The target is an antitoxin Xre/MbcA/ParS-like toxin-binding domain-containing protein from Cytophagales: MELVIETGRGDSGFGLVEQARAGLSRHKADEVAQLIGLTDKEMAPILNLSERTLHRLRPEVRLDSNASERLLLLEALIRHGLDVFDERADVLSRWLRVPLAELHRQTPLALLDTLVGFGMVHTVLGRIEHGIYA

The starting design is a 91-residue minibinder: MSEEERRRAVKKIIRKFNALIHGPLPPEEDQEVYEEIARLLEKMTLEELRALEAIFERAKDIALSLEKEAKAELIQKLVEYTKGLIARLEQ

A model of the two together, with the target as the first chain:
């Protein structure tokens, strides 16, 4: 079973496009959230869903394409962060909640309600990963 | 140590440094992780130590600019340790 979504594949991202179009299960959202202990309250804005909608969906129901794509992006970001922080989920989880000056004193987690925010957080992680602007 | 093994060790140092400095660790883990980094540094070449020192110095400057004094102090201890290793290899 594919529990991890890889990024940087040589064939661009068409596999991710097809997964988003097919729809990921509501259960997959819980699996991703559990990687670093995200609550439904925190997950809802990331997936662009209301907390009520997210809580009500049965596990087998497929998320729409927008929520599915955001879930794929979130898992990729989590995998990047785990790589940067020595596979320490507790460190990544806390770091996501720390206001950062380079993000205008917003937390990385707070930015993930926008697609641009995913890119900004990846950029910060990349700088930390290479020891350039840690 | 082979070139590949050294590359893996440098990456391990950087990953542990990132966990130590950028993520809050439980206080009892700070010393353990610091010591793991120090042991790995002892196996590095002069060139690798100079590169790692530069990385640590930049991280310290950033921590100071963000007013994270405790983080900067911890990084400074690592910088001083690395400089000590460099000095021993240069004599």
């Amino acid at each position: 079973m594919e529990l991890v979504i890889e990024t940087g594949r040589g064939d661009s991202g068409f596999g991710l496009v097809e997964q988003a179009r097919a729809g990921l299960s509501r259960h997959k959202a819980d699996e991703v959230a559990q990687l670093i202990g995200l609550t439904d309250k925190e997950m809802a804005p990331i997936l662009n869903l209301s907390e009520r909608t997210l809580h009500r969906l049965r596990p087998e129901v497929r998320l729409d394409s927008n929520a599915s794509e955001r879930l794929l992006l979130l898992e990729a970001l989590i995998r990047h962060g785990l790589d940067v922080f020595d596979e320490r989920a507790d460190v990544l989880s806390r770091w996501l909640r720390v206001p950062l000056a380079e993000l205008h004193r917003q937390t990385p987690l707070a930015l993930l309600d926008t697609l641009v925010g995913f890119g900004m957080v990846h950029t910060v992680l990349g700088r930390i990963e290479h020891g350039i602007y840690a | 140590m082979s070139e590949e093994e050294r590359r893996r060790a440098v990456k391990k140092i950087i990953r542990k440094f990132n966990a130590l400095i950028h993520g809050p660790l439980p206080p009892e883990e700070d010393q353990e992780v610091y010591e793991e980094i120090a042991r790995l540094l002892e196996k590095m070449t002069l060139e690798e130590l100079r590169a790692l020192e530069a990385i640590f110095e930049r991280a310290k400057d950033i921590a100071l600019s963000l007013e994270k004094e405790a983080k900067a102090e911890l990084i400074q201890k690592l910088v001083e340790y690395t400089k000590g290793l460099i000095a021993r290899l240069e004599q």

The site combines hydrophobic target residues, including Phe85, Trp95 and Ile128, with charged ones such as Asp83, Asp86, Arg88 and Arg94, and extends to the tail, Ile132 to Ala134. The binder meets it with three helices and the loop after helix 1. All structures here are predictions, and each verdict on binding is computed from them rather than measured. Each variant is built on and compared with the parent sequence, meaning the best design so far.

## Position 23

What does G23V do in the binder's loop, where Gly23 only grazes target Val91?

Predicted binding is improved, and the mutation is kept. Val23 nestles against target Phe85, Val91, Arg94 and Trp95, although binder His22 loses contact with Phe85. Valine probably covers a largely hydrophobic patch that glycine leaves open.

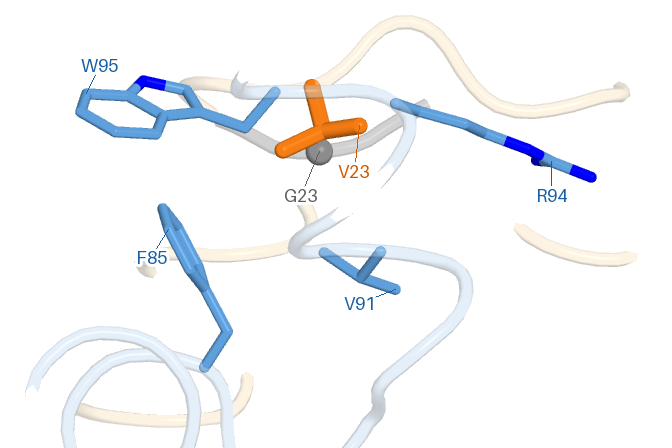
G23V, with the old residue in gray, the new one in orange, and target Phe85, Val91, Arg94 and Trp95 in blue. The close-ups each come from a single predicted structure, whose polar contacts are dashed; the text goes by what most predictions agree on, which may be fewer bonds.

## Positions 15 and 29

Binder Arg15 in helix 1 makes a salt bridge and a backbone hydrogen bond with target Asp83, while Glu29 in helix 2 pairs with target Arg88 and Arg94. What follows from R15A with E29Y?

The modelled interaction gets weaker, and no reliable pose emerges. Both mutations remove complementary charges, so either could be responsible.

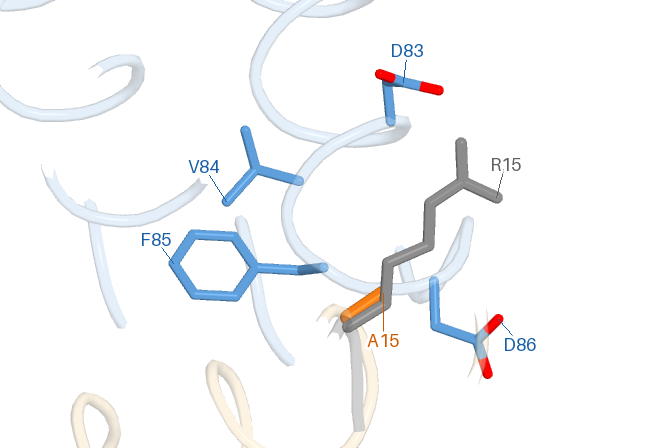
R15A beside target Asp83, Val84, Phe85 and Asp86.

## Position 25

How does L25Q fare, replacing a loop leucine that rests on target Arg94?

It is computed to be unfavorable. Gln25 hydrogen-bonds to target Arg88 and Arg94, but such bonds compete with water and may add little here.

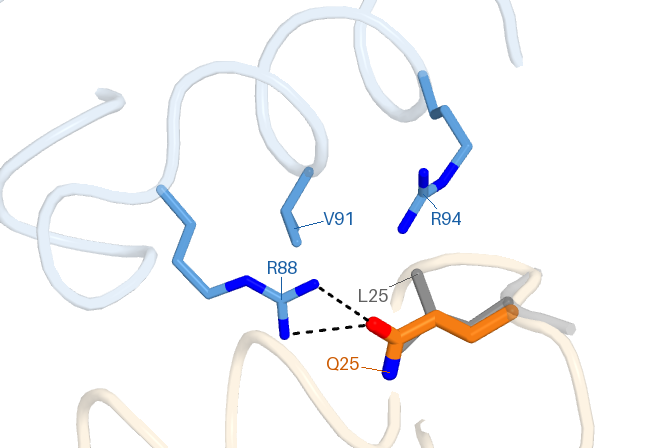
L25Q near target Arg88, Val91 and Arg94.

## Position 23 again

Binder Val23 sits among target Phe85, Val91, Arg94 and Trp95. What happens with V23Y?

The variant is far less likely to bind, by the model, and its placement is uncertain. A space that suits valine may be too small for a tyrosine ring.

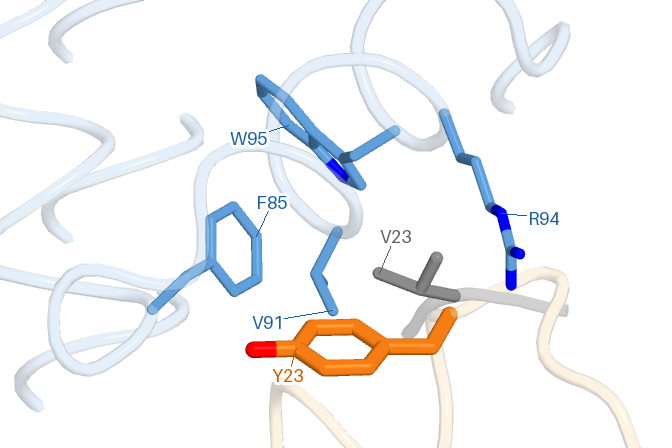
V23Y with target Phe85, Val91, Arg94 and Trp95.

## Positions 18 and 26

Asn18 in helix 1 hydrogen-bonds to the backbone of target Val84 and touches Phe85 and Ile128, while loop residue Pro26 lies against target Arg94. What is the effect of N18G with P26E?

Predicted binding is greatly reduced, with no dependable pose. Glycine removes packing and can loosen a helix, and losing proline may relax the loop, but their effects cannot be separated.

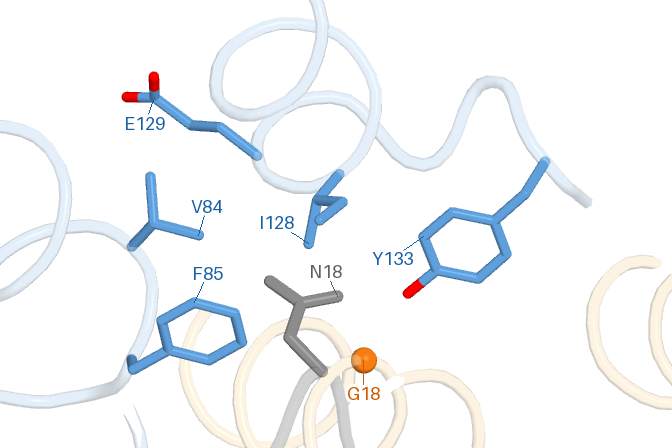
N18G facing target Val84, Phe85 and Ile128.

## Positions 18 and 25

What about N18V with L25S, changing that same asparagine and the loop leucine on target Arg94?

The modelled interaction gets stronger, and both mutations enter the parent sequence. Val18 contacts target Phe85, Ile128 and Ile132, while Ser25 hardly reaches Arg94. Binder Ile14 and Ala59 gain contacts with target Tyr133 and Ile132 respectively, and binder Arg58 hydrogen-bonds to the backbone of target Gly131. A nonpolar residue plausibly suits the surroundings of position 18, though neither mutation is tested alone.

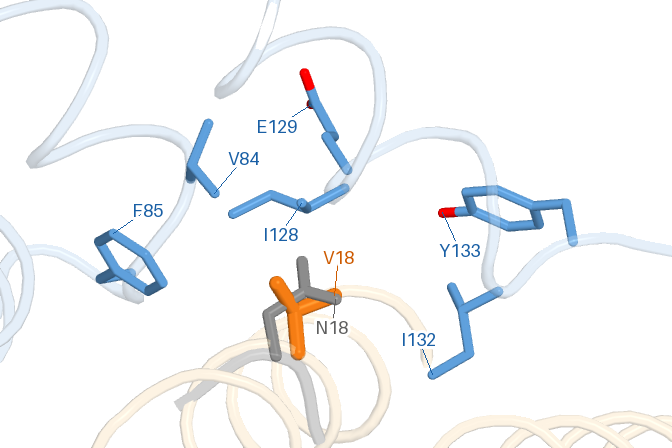
N18V among target Phe85, Ile128 and Ile132.

## Positions 25 and 29

Binder Ser25 brushes target Arg94, and binder Glu29 forms salt bridges with Arg88 and Arg94 close to target Asp90. How do S25T and E29D fare together?

They are computed to be strongly unfavorable, leaving the pose unresolved. The shorter aspartate may reach the arginines poorly, or branched threonine may disturb the loop.

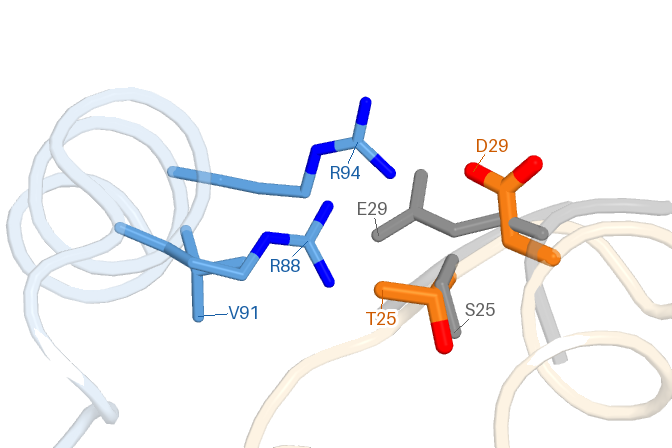
E29D and S25T near target Arg88, Val91 and Arg94.

## Positions 14 and 17

In helix 1, Ile14 touches target Tyr133 and Phe17 touches target Ile132. What comes of I14L with F17W?

Predicted binding is sharply reduced, and the model cannot place the binder with confidence. Tryptophan may crowd the target's tail, although leucine's different shape could also contribute.

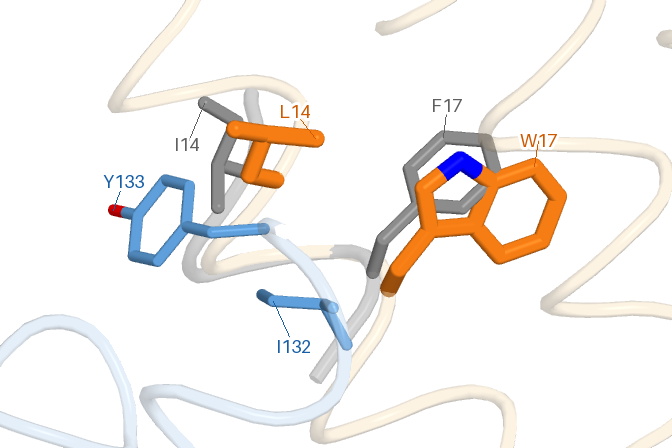
I14L and F17W beside target Ile132 and Tyr133.

## Position 55

What does I55L do in helix 3, where Ile55 leans on target Ile132?

The modelled interaction gets much weaker, without a trustworthy pose to explain why. Since the two side chains are isomers, the position of the branch may matter to packing.

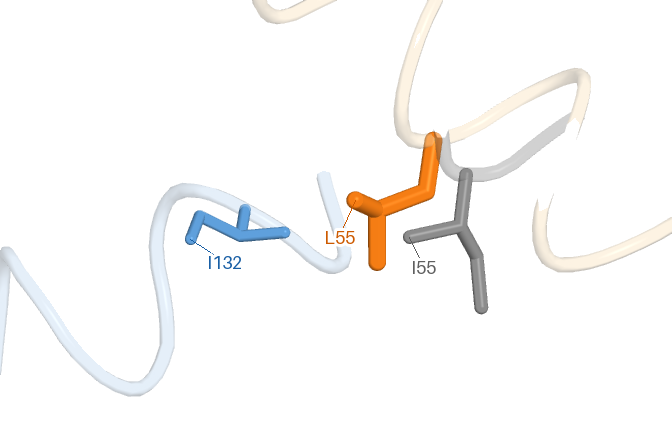
I55L next to target Ile132.

## Position 17

Binder Phe17 also lies against target Ile132. What is the result of F17L?

Predicted binding is greatly improved, and Leu17 is carried forward. It only skims Ile132, but binder Arg15, Lys16 and Ile55 gain packing against target Asp83, Asp86 and Tyr133 respectively. Binder Lys12 loses its salt bridge to Asp86. The smaller side chain may let neighboring residues settle closer to the target.

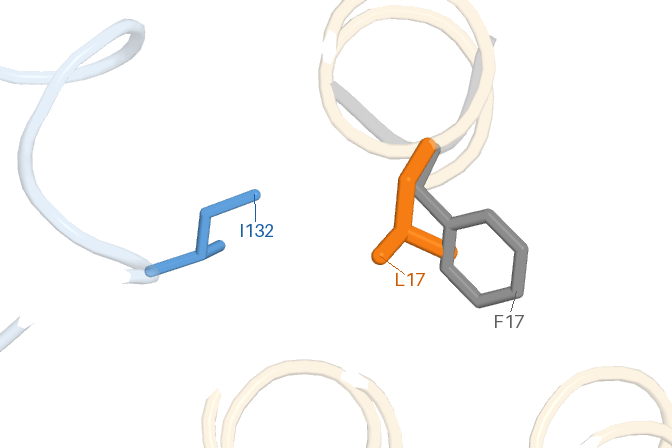
F17L next to target Ile132.

## Positions 18 and 58

Binder Val18 now touches target Phe85, Ile128 and Glu129. Arg58 in helix 3 hydrogen-bonds to the backbone of target Ile132 and contacts Tyr133 and Ala134. What happens with V18Y and R58A?

By the model, this variant is much less likely to bind. Tyr18 reaches target Trp95 and hydrogen-bonds to it, but Ala58 makes no lasting contact. The pose shifts, and binder Arg15 leaves target Asp83 for Ile128 and Glu129. Either the bulky ring or the lost hold on the tail could drive that displacement.

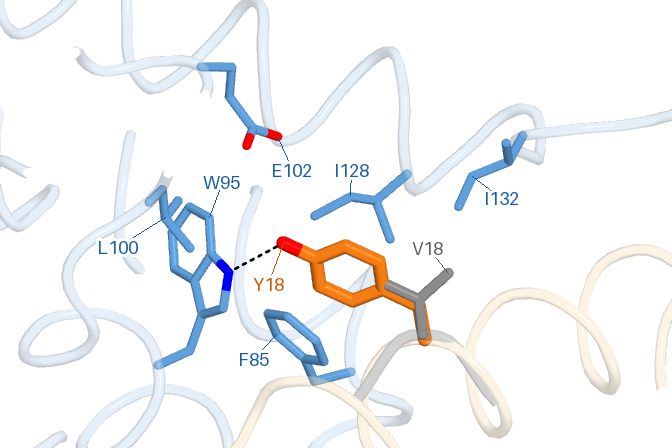
V18Y near target Phe85, Trp95 and Ile128, with the old binder laid onto the new pose.

## Position 22

How does H22Y affect the end of helix 1, where His22 meets target Ile128?

Predicted binding is reduced. Tyr22 still meets Ile128, so the contacts do not explain the difference.

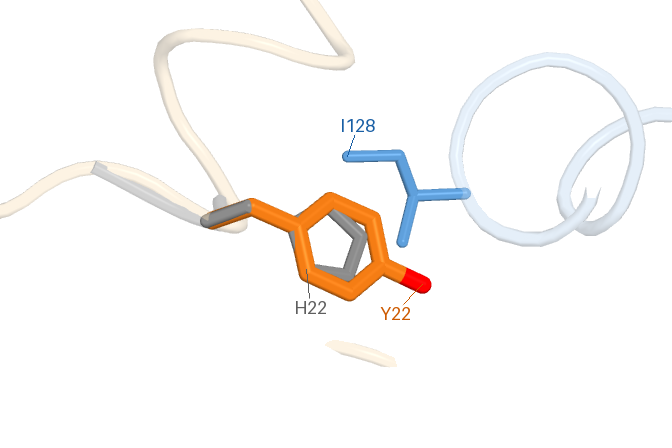
H22Y beside target Ile128.

## Positions 10 and 18

In helix 1, Val10 has no consistent target contact, whereas Val18 rests on target Phe85, Ile128 and Glu129. What do V10I and V18G do together?

The modelled interaction gets far weaker. Ile10 stays off the interface, and Gly18 only grazes target Phe85, Ile128 and Ile132. Lost hydrophobic packing at position 18 is the likelier cause, though an internal effect of V10I remains possible.

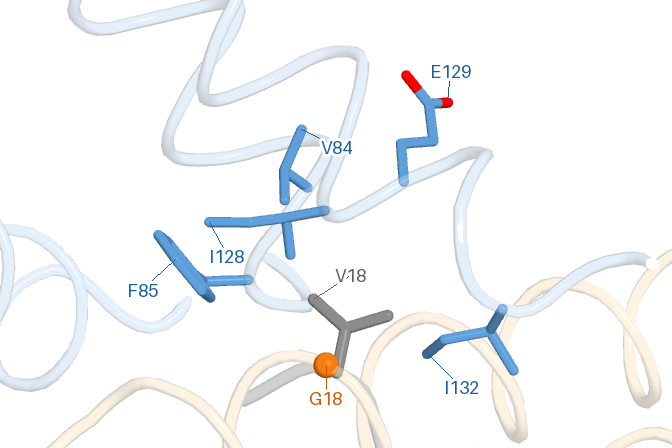
V18G facing target Phe85, Ile128, Glu129 and Ile132.

## Lysine at position 58

Binder Arg58 holds the backbone of target Ile132 and lies along Tyr133 and Ala134. How does R58K compare?

Predicted binding is essentially unchanged, and the parent sequence keeps arginine. Lys58 touches Ile132 and Ala134 without the hydrogen bond, suggesting that a long, positive side chain matters more than that particular bond.

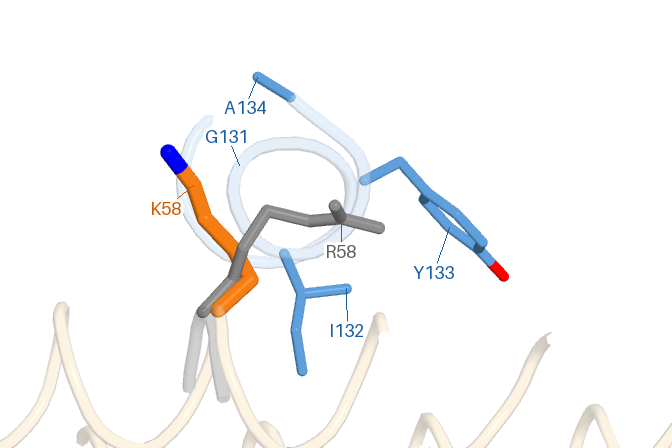
R58K alongside target Gly131 through Ala134.

## Glutamate at position 58

What does R58E do to the same arginine's contacts with the target's tail?

The mutation is computed to be highly unfavorable. Glu58 scarcely reaches target Gly131 and Ile132, and binder Arg15 and Lys16 lose packing against target Asp83 and Asp86. Repulsion from the chain-end carboxylate at target Ala134 is one possible reason.

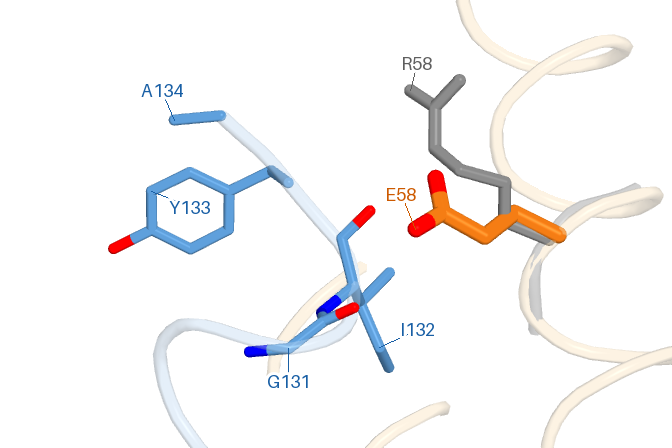
R58E alongside target Gly131 through Ala134.

## Positions 16 and 19

In helix 1, Lys16 forms a salt bridge with target Asp86, and Ala19 touches target Phe85. What follows from K16L with A19G?

The variant is more likely to bind, by the model, and becomes the parent sequence. Leu16 lies against target Arg88, Gly19 retains only slight contact with Phe85, and binder Lys12 regains its salt bridge to Asp86. Leucine may add packing while Lys12 takes over the charge pairing, but glycine's share is unknown.

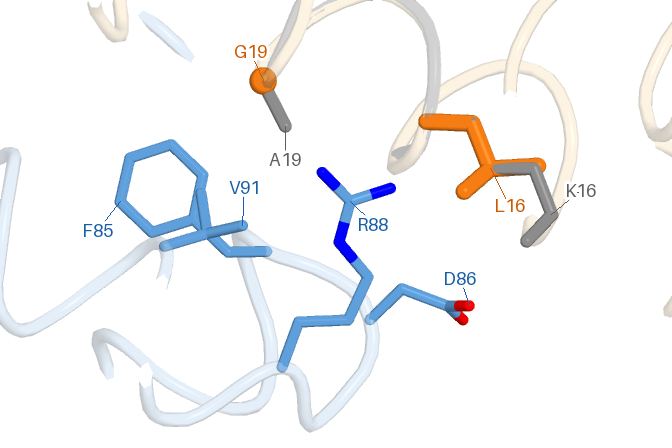
K16L and A19G near target Phe85, Asp86, Arg88 and Val91.

## Position 16

With binder Leu16 resting on target Arg88, what is the effect of L16A?

The modelled interaction gets weaker. Ala16 has no stable contact, although binder Arg15 gains a salt bridge to target Asp86. This suggests that leucine's reach toward Arg88 is useful.

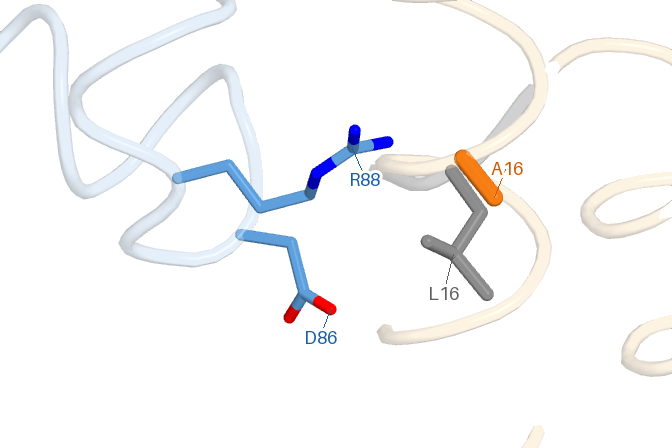
L16A beside target Asp86 and Arg88.

## Positions 15 and 16

Binder Arg15 engages both the charge and the backbone of target Asp83 and touches Val84 and Asp86, while binder Leu16 meets target Arg88. How does R15V with L16F fare?

Predicted binding is greatly reduced. Val15 contacts target Phe85 and Asp86, and Phe16 only brushes Arg88. Losing the polar links to Asp83 probably matters, and the ring may also fit less well than leucine.

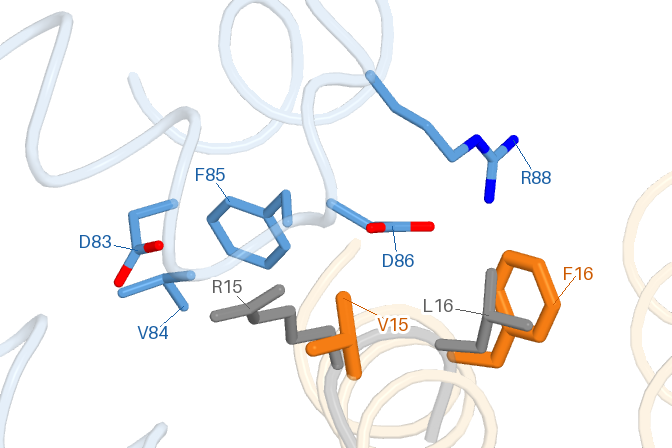
R15V and L16F with target Asp83, Phe85, Asp86 and Arg88.

## Leucine at position 58

In the current parent sequence, Arg58 rests against target Ile132 and Ala134. What happens with R58L?

The model finds the variant far less likely to bind and gives it no reliable placement. Together with the lysine and glutamate variants, this suggests that the position needs length and positive charge beyond hydrophobic contact.

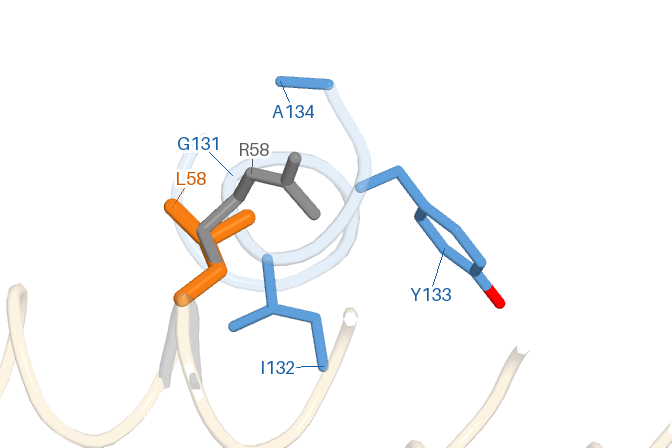
R58L near target Gly131 through Ala134, with the variant laid onto the earlier design's pose.

## What the target wants

The best design overall carries K16L, F17L, N18V, A19G, G23V and L25S. Its modelled interface is confident, and predicted binding is greatly improved over the start.

Its sequence is: MSEEERRRAVKKIIRLLVGLIHVPSPPEEDQEVYEEIARLLEKMTLEELRALEAIFERAKDIALSLEKEAKAELIQKLVEYTKGLIARLEQ

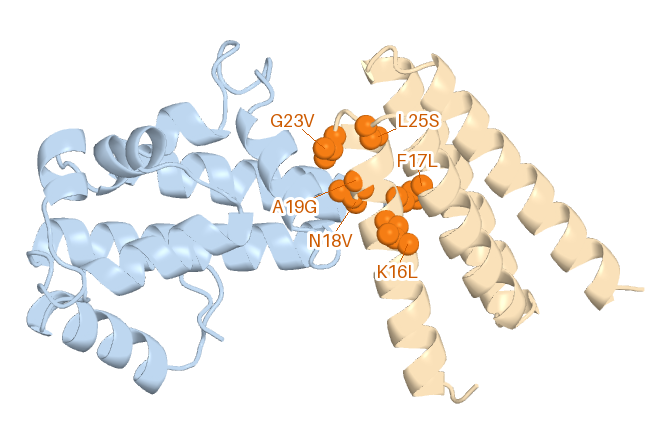
The final complex, with the target in pale blue, the binder in pale orange and side chains that differ from the start as orange spheres.

The predictions favor compact hydrophobic residues around target Phe85: binder Val18 toward Ile128, and binder Val23 toward Val91 and Trp95. Binder isoleucines 14, 55 and 62 gather around the target's tail. Leucine is preferred to phenylalanine at binder position 17, and to alanine at 16, where it meets target Arg88.

Around this center, they favor complementary polar groups: binder Lys12 with target Asp86, binder Arg15 with target Asp83, and binder Glu29 and the Pro24 backbone with target Arg94. Binder position 58 does best with arginine or lysine.

They disfavor tyrosine at binder positions 22 and 23, glutamine at 25, leucine at 55, and glutamate or leucine at 58. On the less direct evidence of paired mutations, they also argue against glycine or tyrosine at 18, tryptophan at 17, and replacing Arg15 or Glu29.